The target is the IIA subunit of a PTS sugar transporter from an unclassified Enterococcus, or possibly one domain of it. The binder is a 113-residue nanobody (VHH), numbered sequentially along its chain rather than by an antibody scheme.

Target sequence: MNKKIAIVTHGNLATGFESALKVLIGNQPDVELTAIPAYLEDNQDWKESLRDFFGTIDEEKLNIVFTDIYGGSVNQNTFVEYNEKPMTIITGINLPILMEILLTQFETVAEFTRGLAVIVENSRNQLKISKVEETEDDFFD

Starting nanobody: DVQLQASGGGSVQAGGSLRLSCVASQNIRSFWSMGWYRQVPGSQRERVALISLFAIYYAGSVEGRFTISRDNAKNSIYLQMNNLKPEDSAVYYCRARGRGTYWGQGTQVTVSS

Backbone model:
């Protein structure tokens, strides 16, 4: 399935993630990515950008919103706009989960939903104390 | 200019096992994903198994019977196929994806009843 994705964060973290993804994995042809930085003085309309994203949800796509802090105001405003829409909200994000989801072609929403707990767990495990390398054969080069 | 060499196909009776191998000409840690696809003549190529950066995915029809694995030291991925069925008969292709997409030549798997 093609993916429709928003990254919504306090400040320019959203555009920072977008920039890093472009370097690491380039533009993915099956991904429509929107970065929404919240609470910037020159971006007073970030909630309107979020509403616009929710107004363009495509039921034939995998629709995902990524937020920064669990229970923070950005995450909470995403739930205000959610209101039973066919989408998934993922919070407390890192580069590993963004890369995994953007790079993987999911055939159905059900496939994505069934796999999501494992994807989250594996991505969370990438936040660790860095040690002298002797077992890290699976690191991204 | 990446080359992928698939091997290990053959003929087996139903319930048998085969192990496919795919060797890459470069360091496979540079790819975002590698996987196995299969095609029956007259049908579209279907994804069988995928190793991504942080997860592994299987087609529902092979889940529990097939296992994909990766050996970075040998620049290889494998597909262990157990409890083979006649409907698993196909040409199997390995695929690597990074900045480009690369396909190996197919290896035939034939499962007789």
């Amino acid at each position: 399935m093609n993916k429709k994705i928003a990254i919504v964060t306090h400040g320019n973290l959203a555009t920072g993630f977008e920039s890093a993804l472009k370097v690491l994995i380039g533009n993915q042809p099956d991904v429509e990515l929107t970065a929404i930085p919240a609470y910037l003085e020159d971006n007073q309309d970030w909630k309107e950008s979020l509403r616009d994203f929710f107004g363009t949800i495509d039921e034939e796509k995998l629709n995902i919103v990524f937020t920064d802090i669990y229970g923070g105001s950005v995450n909470q405003n995403t739930f205000v706009e959610y209101n039973e829409k066919p989408m998934t909200i993922i919070t407390g994000i890192n580069l590993p989960i963004l890369m995994e989801i953007l790079l993987t072609q999911f055939e159905t929403v059900a496939e994505f939903t069934r796999g999501l707990a494992v994807i989250v767990e594996n991505s969370r495990n990438q936040l660790k104390i860095s040690k002298v390398e002797e077992t890290e054969d699976d690191f991204f080069d | 200019d990446v080359q992928l060499q698939a091997s290990g196909g053959g003929s087996v009776q139903a319930g048998g096992s085969l192990r496919l191998s795919c060797v890459a000409s470069q360091n496979i840690r540079s790819f975002w994903s590698m996987g196995w696809y299969r095609q029956v003549p007259g049908s579209q190529r279907e994804r069988v198994a995928l190793i991504s950066l942080f997860a592994i995915y299987y087609a529902g029809s092979v889940e529990g019977r097939f296992t994909i694995s990766r050996d970075n030291a040998k620049n290889s991925i494998y597909l262990q196929m157990n409890n083979l069925k006649p409907e698993d008969s196909a040409v199997y292709y390995c695929r690597a994806r990074g900045r480009g997409t690369y396909w190996g030549q197919g290896t035939q798997v034939t499962v007789s009843s």

The site centers on the target helix running from P96 to L103, the loop after it (T104 to E107) and the next helix, from E111 to Q126. It is flanked by the stretch around V23 to D30 and by the acidic, aromatic tail, D138 to D141. All structures and outcomes here are computed, so each verdict reflects a model's assessment of the interface and no laboratory measurement. Each variant is compared with the working design, meaning the best one so far.

## Variant 1: S52Y

The nanobody's S52, in CDR2, hydrogen bonds to the target's E100. With tyrosine in its place, predicted binding is much weaker. The model finds no reliable arrangement for the complex, so there are no new contacts to read. Tyrosine keeps a hydroxyl but carries it on a long, rigid ring, which probably cannot fit where serine does.

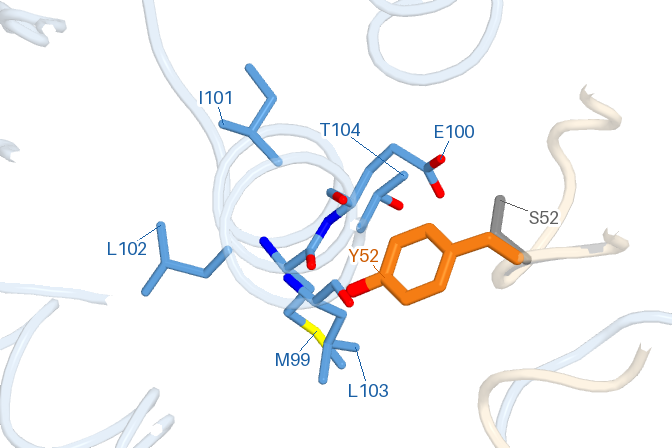
S52Y overlaid on the earlier design's pose near target residues M99 to T104, with the old side chain in gray, the new one in orange and the target's residues in blue. Each close-up shows one of several predicted models, with close polar atoms joined by dashes; the discussion ignores those that don't recur across predictions.

## Variant 2: Y57S

Also in CDR2, Y57 hydrogen bonds to the target's E100 and rests against T104, F106 and I119. Shrinking it to serine is predicted to be strongly deleterious. Again the complex cannot be placed with confidence. Serine is likely too short and polar to cover this largely nonpolar patch.

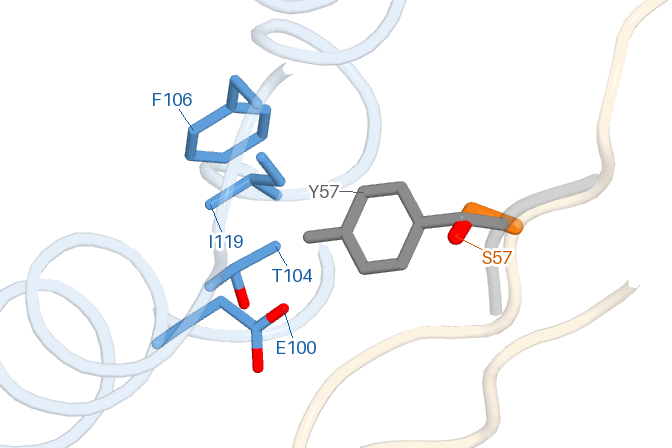
Y57S overlaid on the earlier design's pose, with target residues E100, T104, F106 and I119.

## Variant 3: Y57L

Leucine now takes the place of Y57, with its bond to E100 and its packing on T104, F106 and I119. The replacement is predicted to be neutral and is not kept. L57 touches the target's F106 and E111. Elsewhere, the nanobody's R47 gains contact with E107, A55 meets I119, and the L53 backbone bonds to E100. This suggests that the tyrosine's hydrogen bond is dispensable as long as enough nonpolar bulk remains.

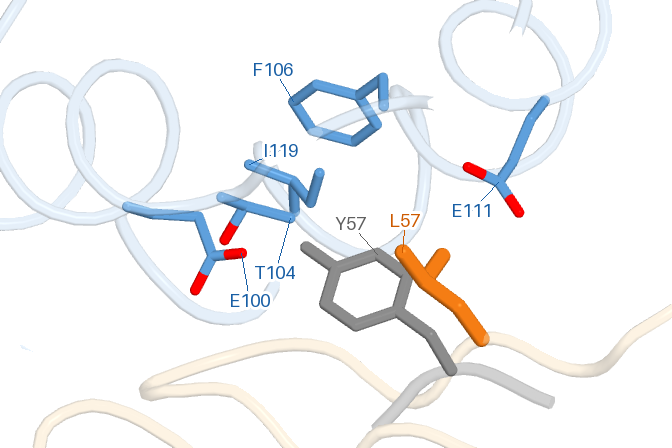
Y57L with target residues E100, T104, F106, E111 and I119.

## Variant 4: S52K

Here lysine replaces the serine that bonds to the target's E100. Predicted binding is far weaker, and no dependable pose emerges. A positive charge beside a glutamate looks attractive on paper, but a salt bridge needs suitable geometry, and lysine may simply be too long for this spot.

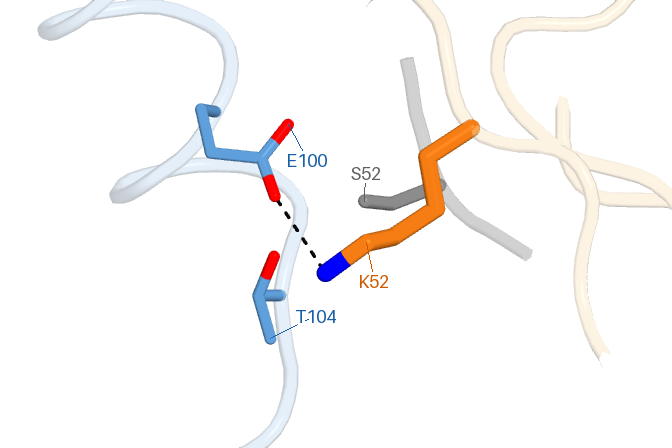
S52K with target residues E100 and T104.

## Variant 5: S52R

Arginine is the other long, positive side chain that could stand in for S52 opposite E100. It is predicted to be highly deleterious. The model cannot settle on a pose here either. As with lysine, the likely explanation is that a complementary charge cannot make up for excess size.

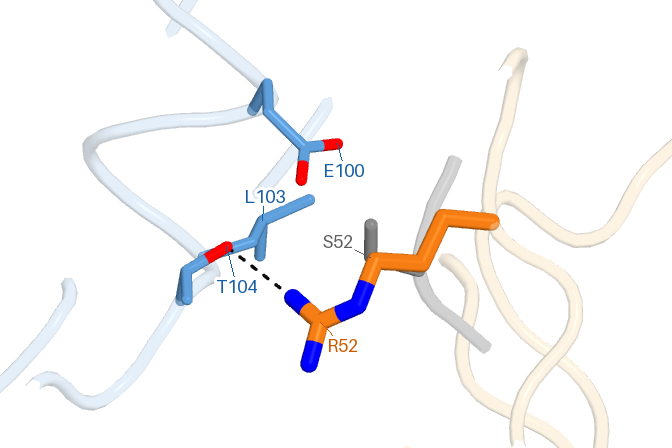
S52R with target residues E100, L103 and T104.

## Variant 6: Y57F

This replacement removes only the hydroxyl from Y57, which bonds to E100 while the ring lies on T104, F106 and I119. Predicted binding is stronger, and Y57F enters the working design.

F57 contacts the target's T104, F106 and E111. The nanobody's F54 gains packing on N122 and S123 and R47 reaches E107, though L53 loses L103. Across serine, leucine and phenylalanine, the position appears to reward a large nonpolar surface. Without a hydroxyl tying it to E100, the ring may be free to settle better along with the rest of CDR2.

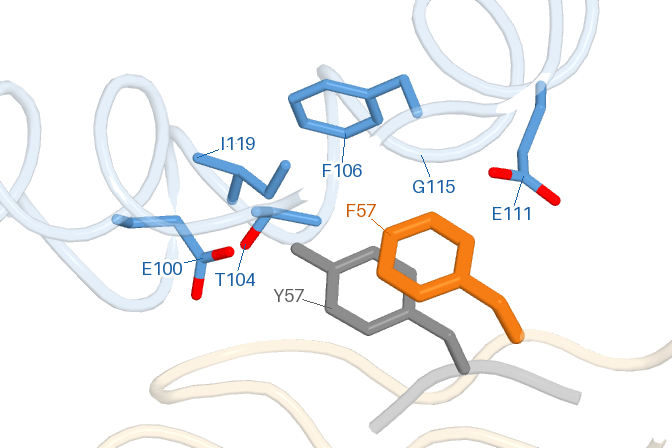
Y57F with target residues E100, T104, F106, E111, G115 and I119.

## Variant 7: A55H

A55 in CDR2 only grazes the target's E100 and I119. With histidine there, predicted binding is much weaker. H55 does make contacts, lying against V118 and I119 and hydrogen bonding to N122, but the nanobody shifts on the target. F54 loses its packing on N122 and S123, and F57 loses E111, while L53 regains L103. The larger side chain seems to win its own contacts by displacing more useful neighbors.

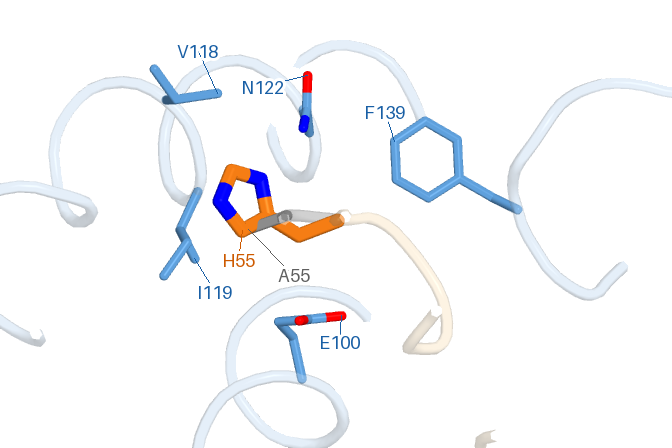
A55H with target residues E100, V118, I119, N122 and F139.

## Variant 8: S52G

Glycine removes the S52 side chain and with it the hydroxyl that bonds to E100. This is predicted to be strongly deleterious. G52 hardly reaches E100, and F54 loses S123. A new bond from the A55 backbone to E100 and restored contact between L53 and L103 do not compensate. Being small is apparently not enough: the hydroxyl probably matters, and glycine may also loosen the loop.

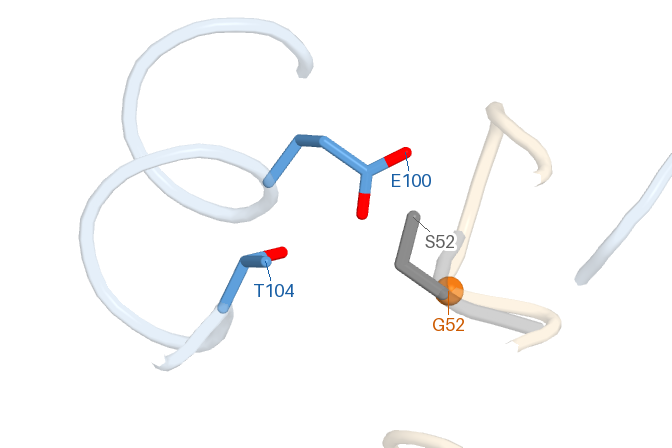
S52G with target residues E100 and T104.

## Variant 9: S52Q

Glutamine offers a longer, uncharged polar group in place of the serine bonded to E100. Predicted binding is far weaker. Q52 leans on E100 but hydrogen bonds to T104 instead. R47 loses E107 and F57 loses E111, while L53 regains L103. Taken together, the replacements at 52 suggest a need for a short hydrogen bond donor that meets E100 at close range.

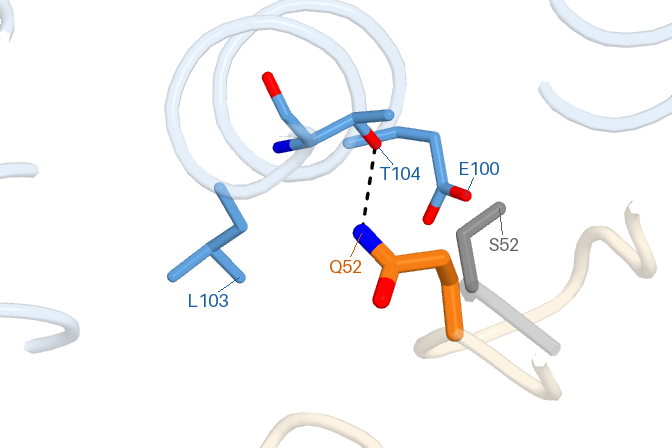
S52Q with target residues E100, L103 and T104.

## Variant 10: F54V

The nanobody's F54, in CDR2, spreads across the target's P96, E100, N122, S123 and Q126, and its backbone bonds to E100 and N122. Valine here is predicted to be highly deleterious. V54 still touches E100 and N122, but its backbone bonds only to N122. Other nanobody residues pick up some of the vacated surface, W32 at P96 and L53 at Q126, yet F57 loses F106 and R47 loses E107. Valine probably cannot span the two helices or hold the loop as the ring does.

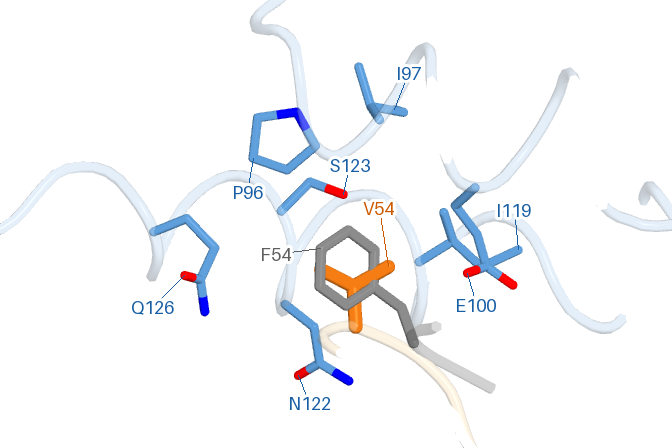
F54V with target residues P96, I97, E100, I119, N122, S123 and Q126.

## Variant 11: F54I

Isoleucine is a somewhat larger aliphatic substitute for the ring that reaches from P96 to Q126. Predicted binding is weaker, though the drop is smaller than with valine. I54 preserves the backbone bonds to E100 and N122 and touches E100, I119, N122, S123 and F139. It misses P96 and Q126, and the contacts of R47 with E107 and F57 with E111 disappear. The retained backbone bonds may limit the damage, but a branched chain seems a poor match for a surface suited to a flat ring.

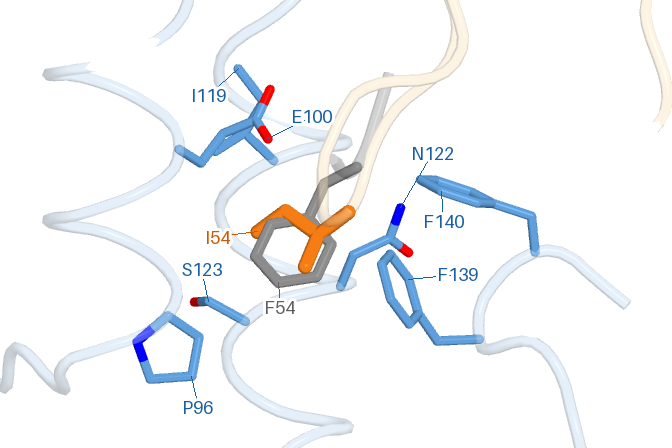
F54I with target residues P96, E100, I119, N122, S123, F139 and F140.

## Variant 12: R29K

In CDR1, R29 rests against D141 at the tip of the target's tail and forms a salt bridge with it. Predicted binding is about the same with lysine, so arginine stays. K29 hydrogen bonds to the backbone of D138 instead. The tail may be flexible enough to offer alternative partners, with the original salt bridge contributing little.

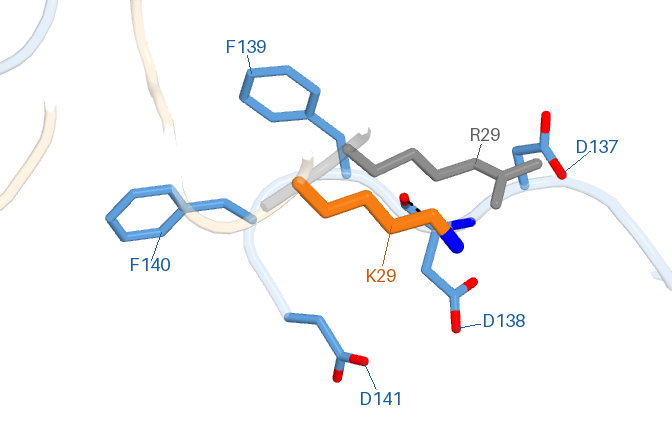
R29K with target residues D137 to D141.

## Variant 13: F54E

This variant puts a negative charge where F54 covers P96, E100, N122, S123 and Q126. It is predicted to be strongly deleterious. E54 hydrogen bonds to Q126, touches N122 and keeps the backbone bond to E100, but loses the one to N122. New contacts from the nanobody's L53 to P96, A55 to E100 and R99 to K22 do not rescue it. The ring's packing is mostly gone, and a carboxylate close to E100 is probably repelled.

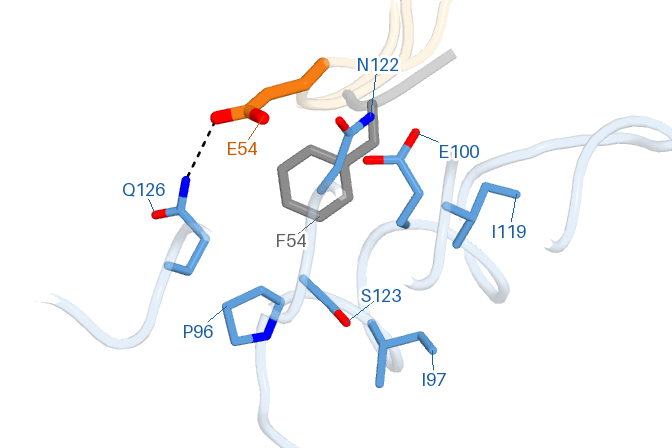
F54E with target residues P96, I97, E100, I119, N122, S123 and Q126.

## Variant 14: L53Y

In the working design, L53 of CDR2 lies against the target's M99 and E100, with a backbone bond to E100. Tyrosine here is predicted to be beneficial, and L53Y joins Y57F in the working design.

Y53 engages the tail, packing against D138, F139 and F140 and hydrogen bonding to their backbone. The nanobody's W32 also gains F140, L50 gains T104, and R29 forms a backbone-to-backbone bond with D141. Tyrosine likely suits this spot because its ring can lie against the phenylalanines while its hydroxyl meets exposed backbone, perhaps steadying the tail for CDR1.

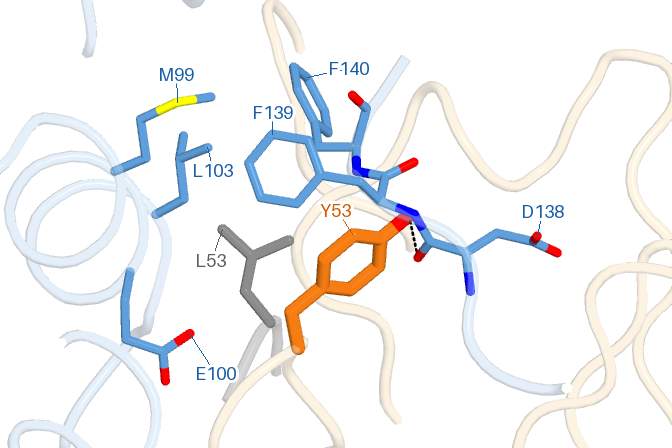
L53Y with target residues M99, E100, L103, D138, F139 and F140.

## Variant 15: F54S

F54 now contacts I119 as well as P96, E100, N122, S123 and Q126, with backbone bonds to E100 and N122. With serine, predicted binding is weaker. S54 hydrogen bonds to E100 and N122 but packs only on N122. R47 gains a salt bridge with E107, and S52 and Y53 add contacts with E100, while W32 loses its bond to E100, L50 loses T104 and R29 loses its backbone bond to D141.

The penalty is milder than for valine or glutamate, so size alone cannot explain this position. Like isoleucine, serine stays bonded to both E100 and N122, which may soften the loss of the ring, although the working design has changed since those comparisons.

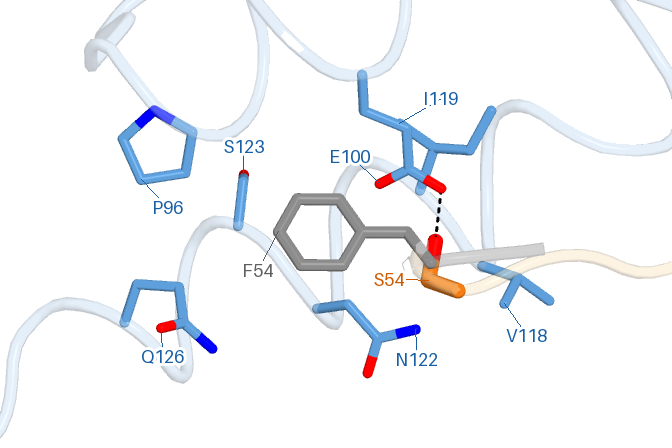
F54S with target residues P96, E100, V118, I119, N122, S123 and Q126.

## Variant 16: R29S

R29 now touches the target's D141 and bonds to it backbone to backbone. Replacing it with serine is predicted to be neutral, and the working design stays as it is. S29 has no lasting contact with the target, and W32 loses F140. Together with the lysine result, this suggests that position 29 is peripheral.

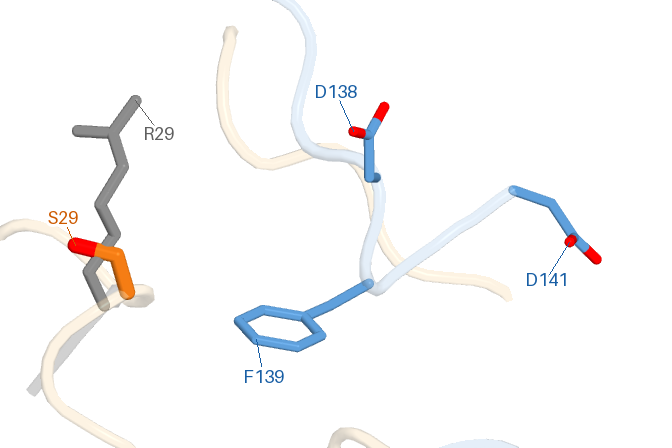
R29S with target residues D138, F139 and D141.

## The best design

The best design carries L53Y and Y57F. Its predicted binding is much stronger than that of the starting nanobody, and its interface is modelled with confidence.

Final nanobody: DVQLQASGGGSVQAGGSLRLSCVASQNIRSFWSMGWYRQVPGSQRERVALISYFAIFYAGSVEGRFTISRDNAKNSIYLQMNNLKPEDSAVYYCRARGRGTYWGQGTQVTVSS

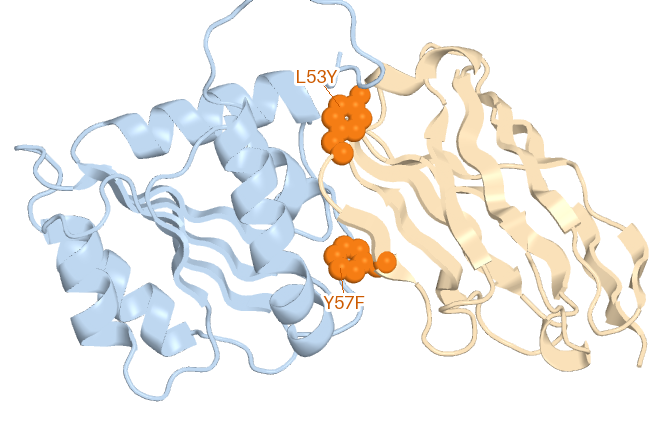
The whole final complex, with the target in pale blue, the nanobody in pale orange and the side chains that differ from the start as orange spheres.

## What this target wants

The predictions favor a closely fitted CDR2 around the target's E100. Nanobody position 52 does best as serine, a short donor to that glutamate. At 53, tyrosine is favored for reaching the rings and backbone of the tail. Position 54 prefers phenylalanine spanning P96 to Q126, with its backbone bonded to E100 and N122. Position 57 wants nonpolar bulk against F106, with phenylalanine ahead of tyrosine and leucine.

Other nanobody residues support the modelled interface, though their importance is untested. W32 covers M99, E100, L103 and F140, R47 pairs with E111, and R97 and R99 in CDR3 bond around V23, Q28 and D30. Position 29 tolerates both lysine and serine.

The predictions argue against enlarging S52, even with a positive charge, or reducing it to glycine. They also disfavor smaller or acidic side chains at 54, a bulky one such as histidine at 55, and a small polar one at 57.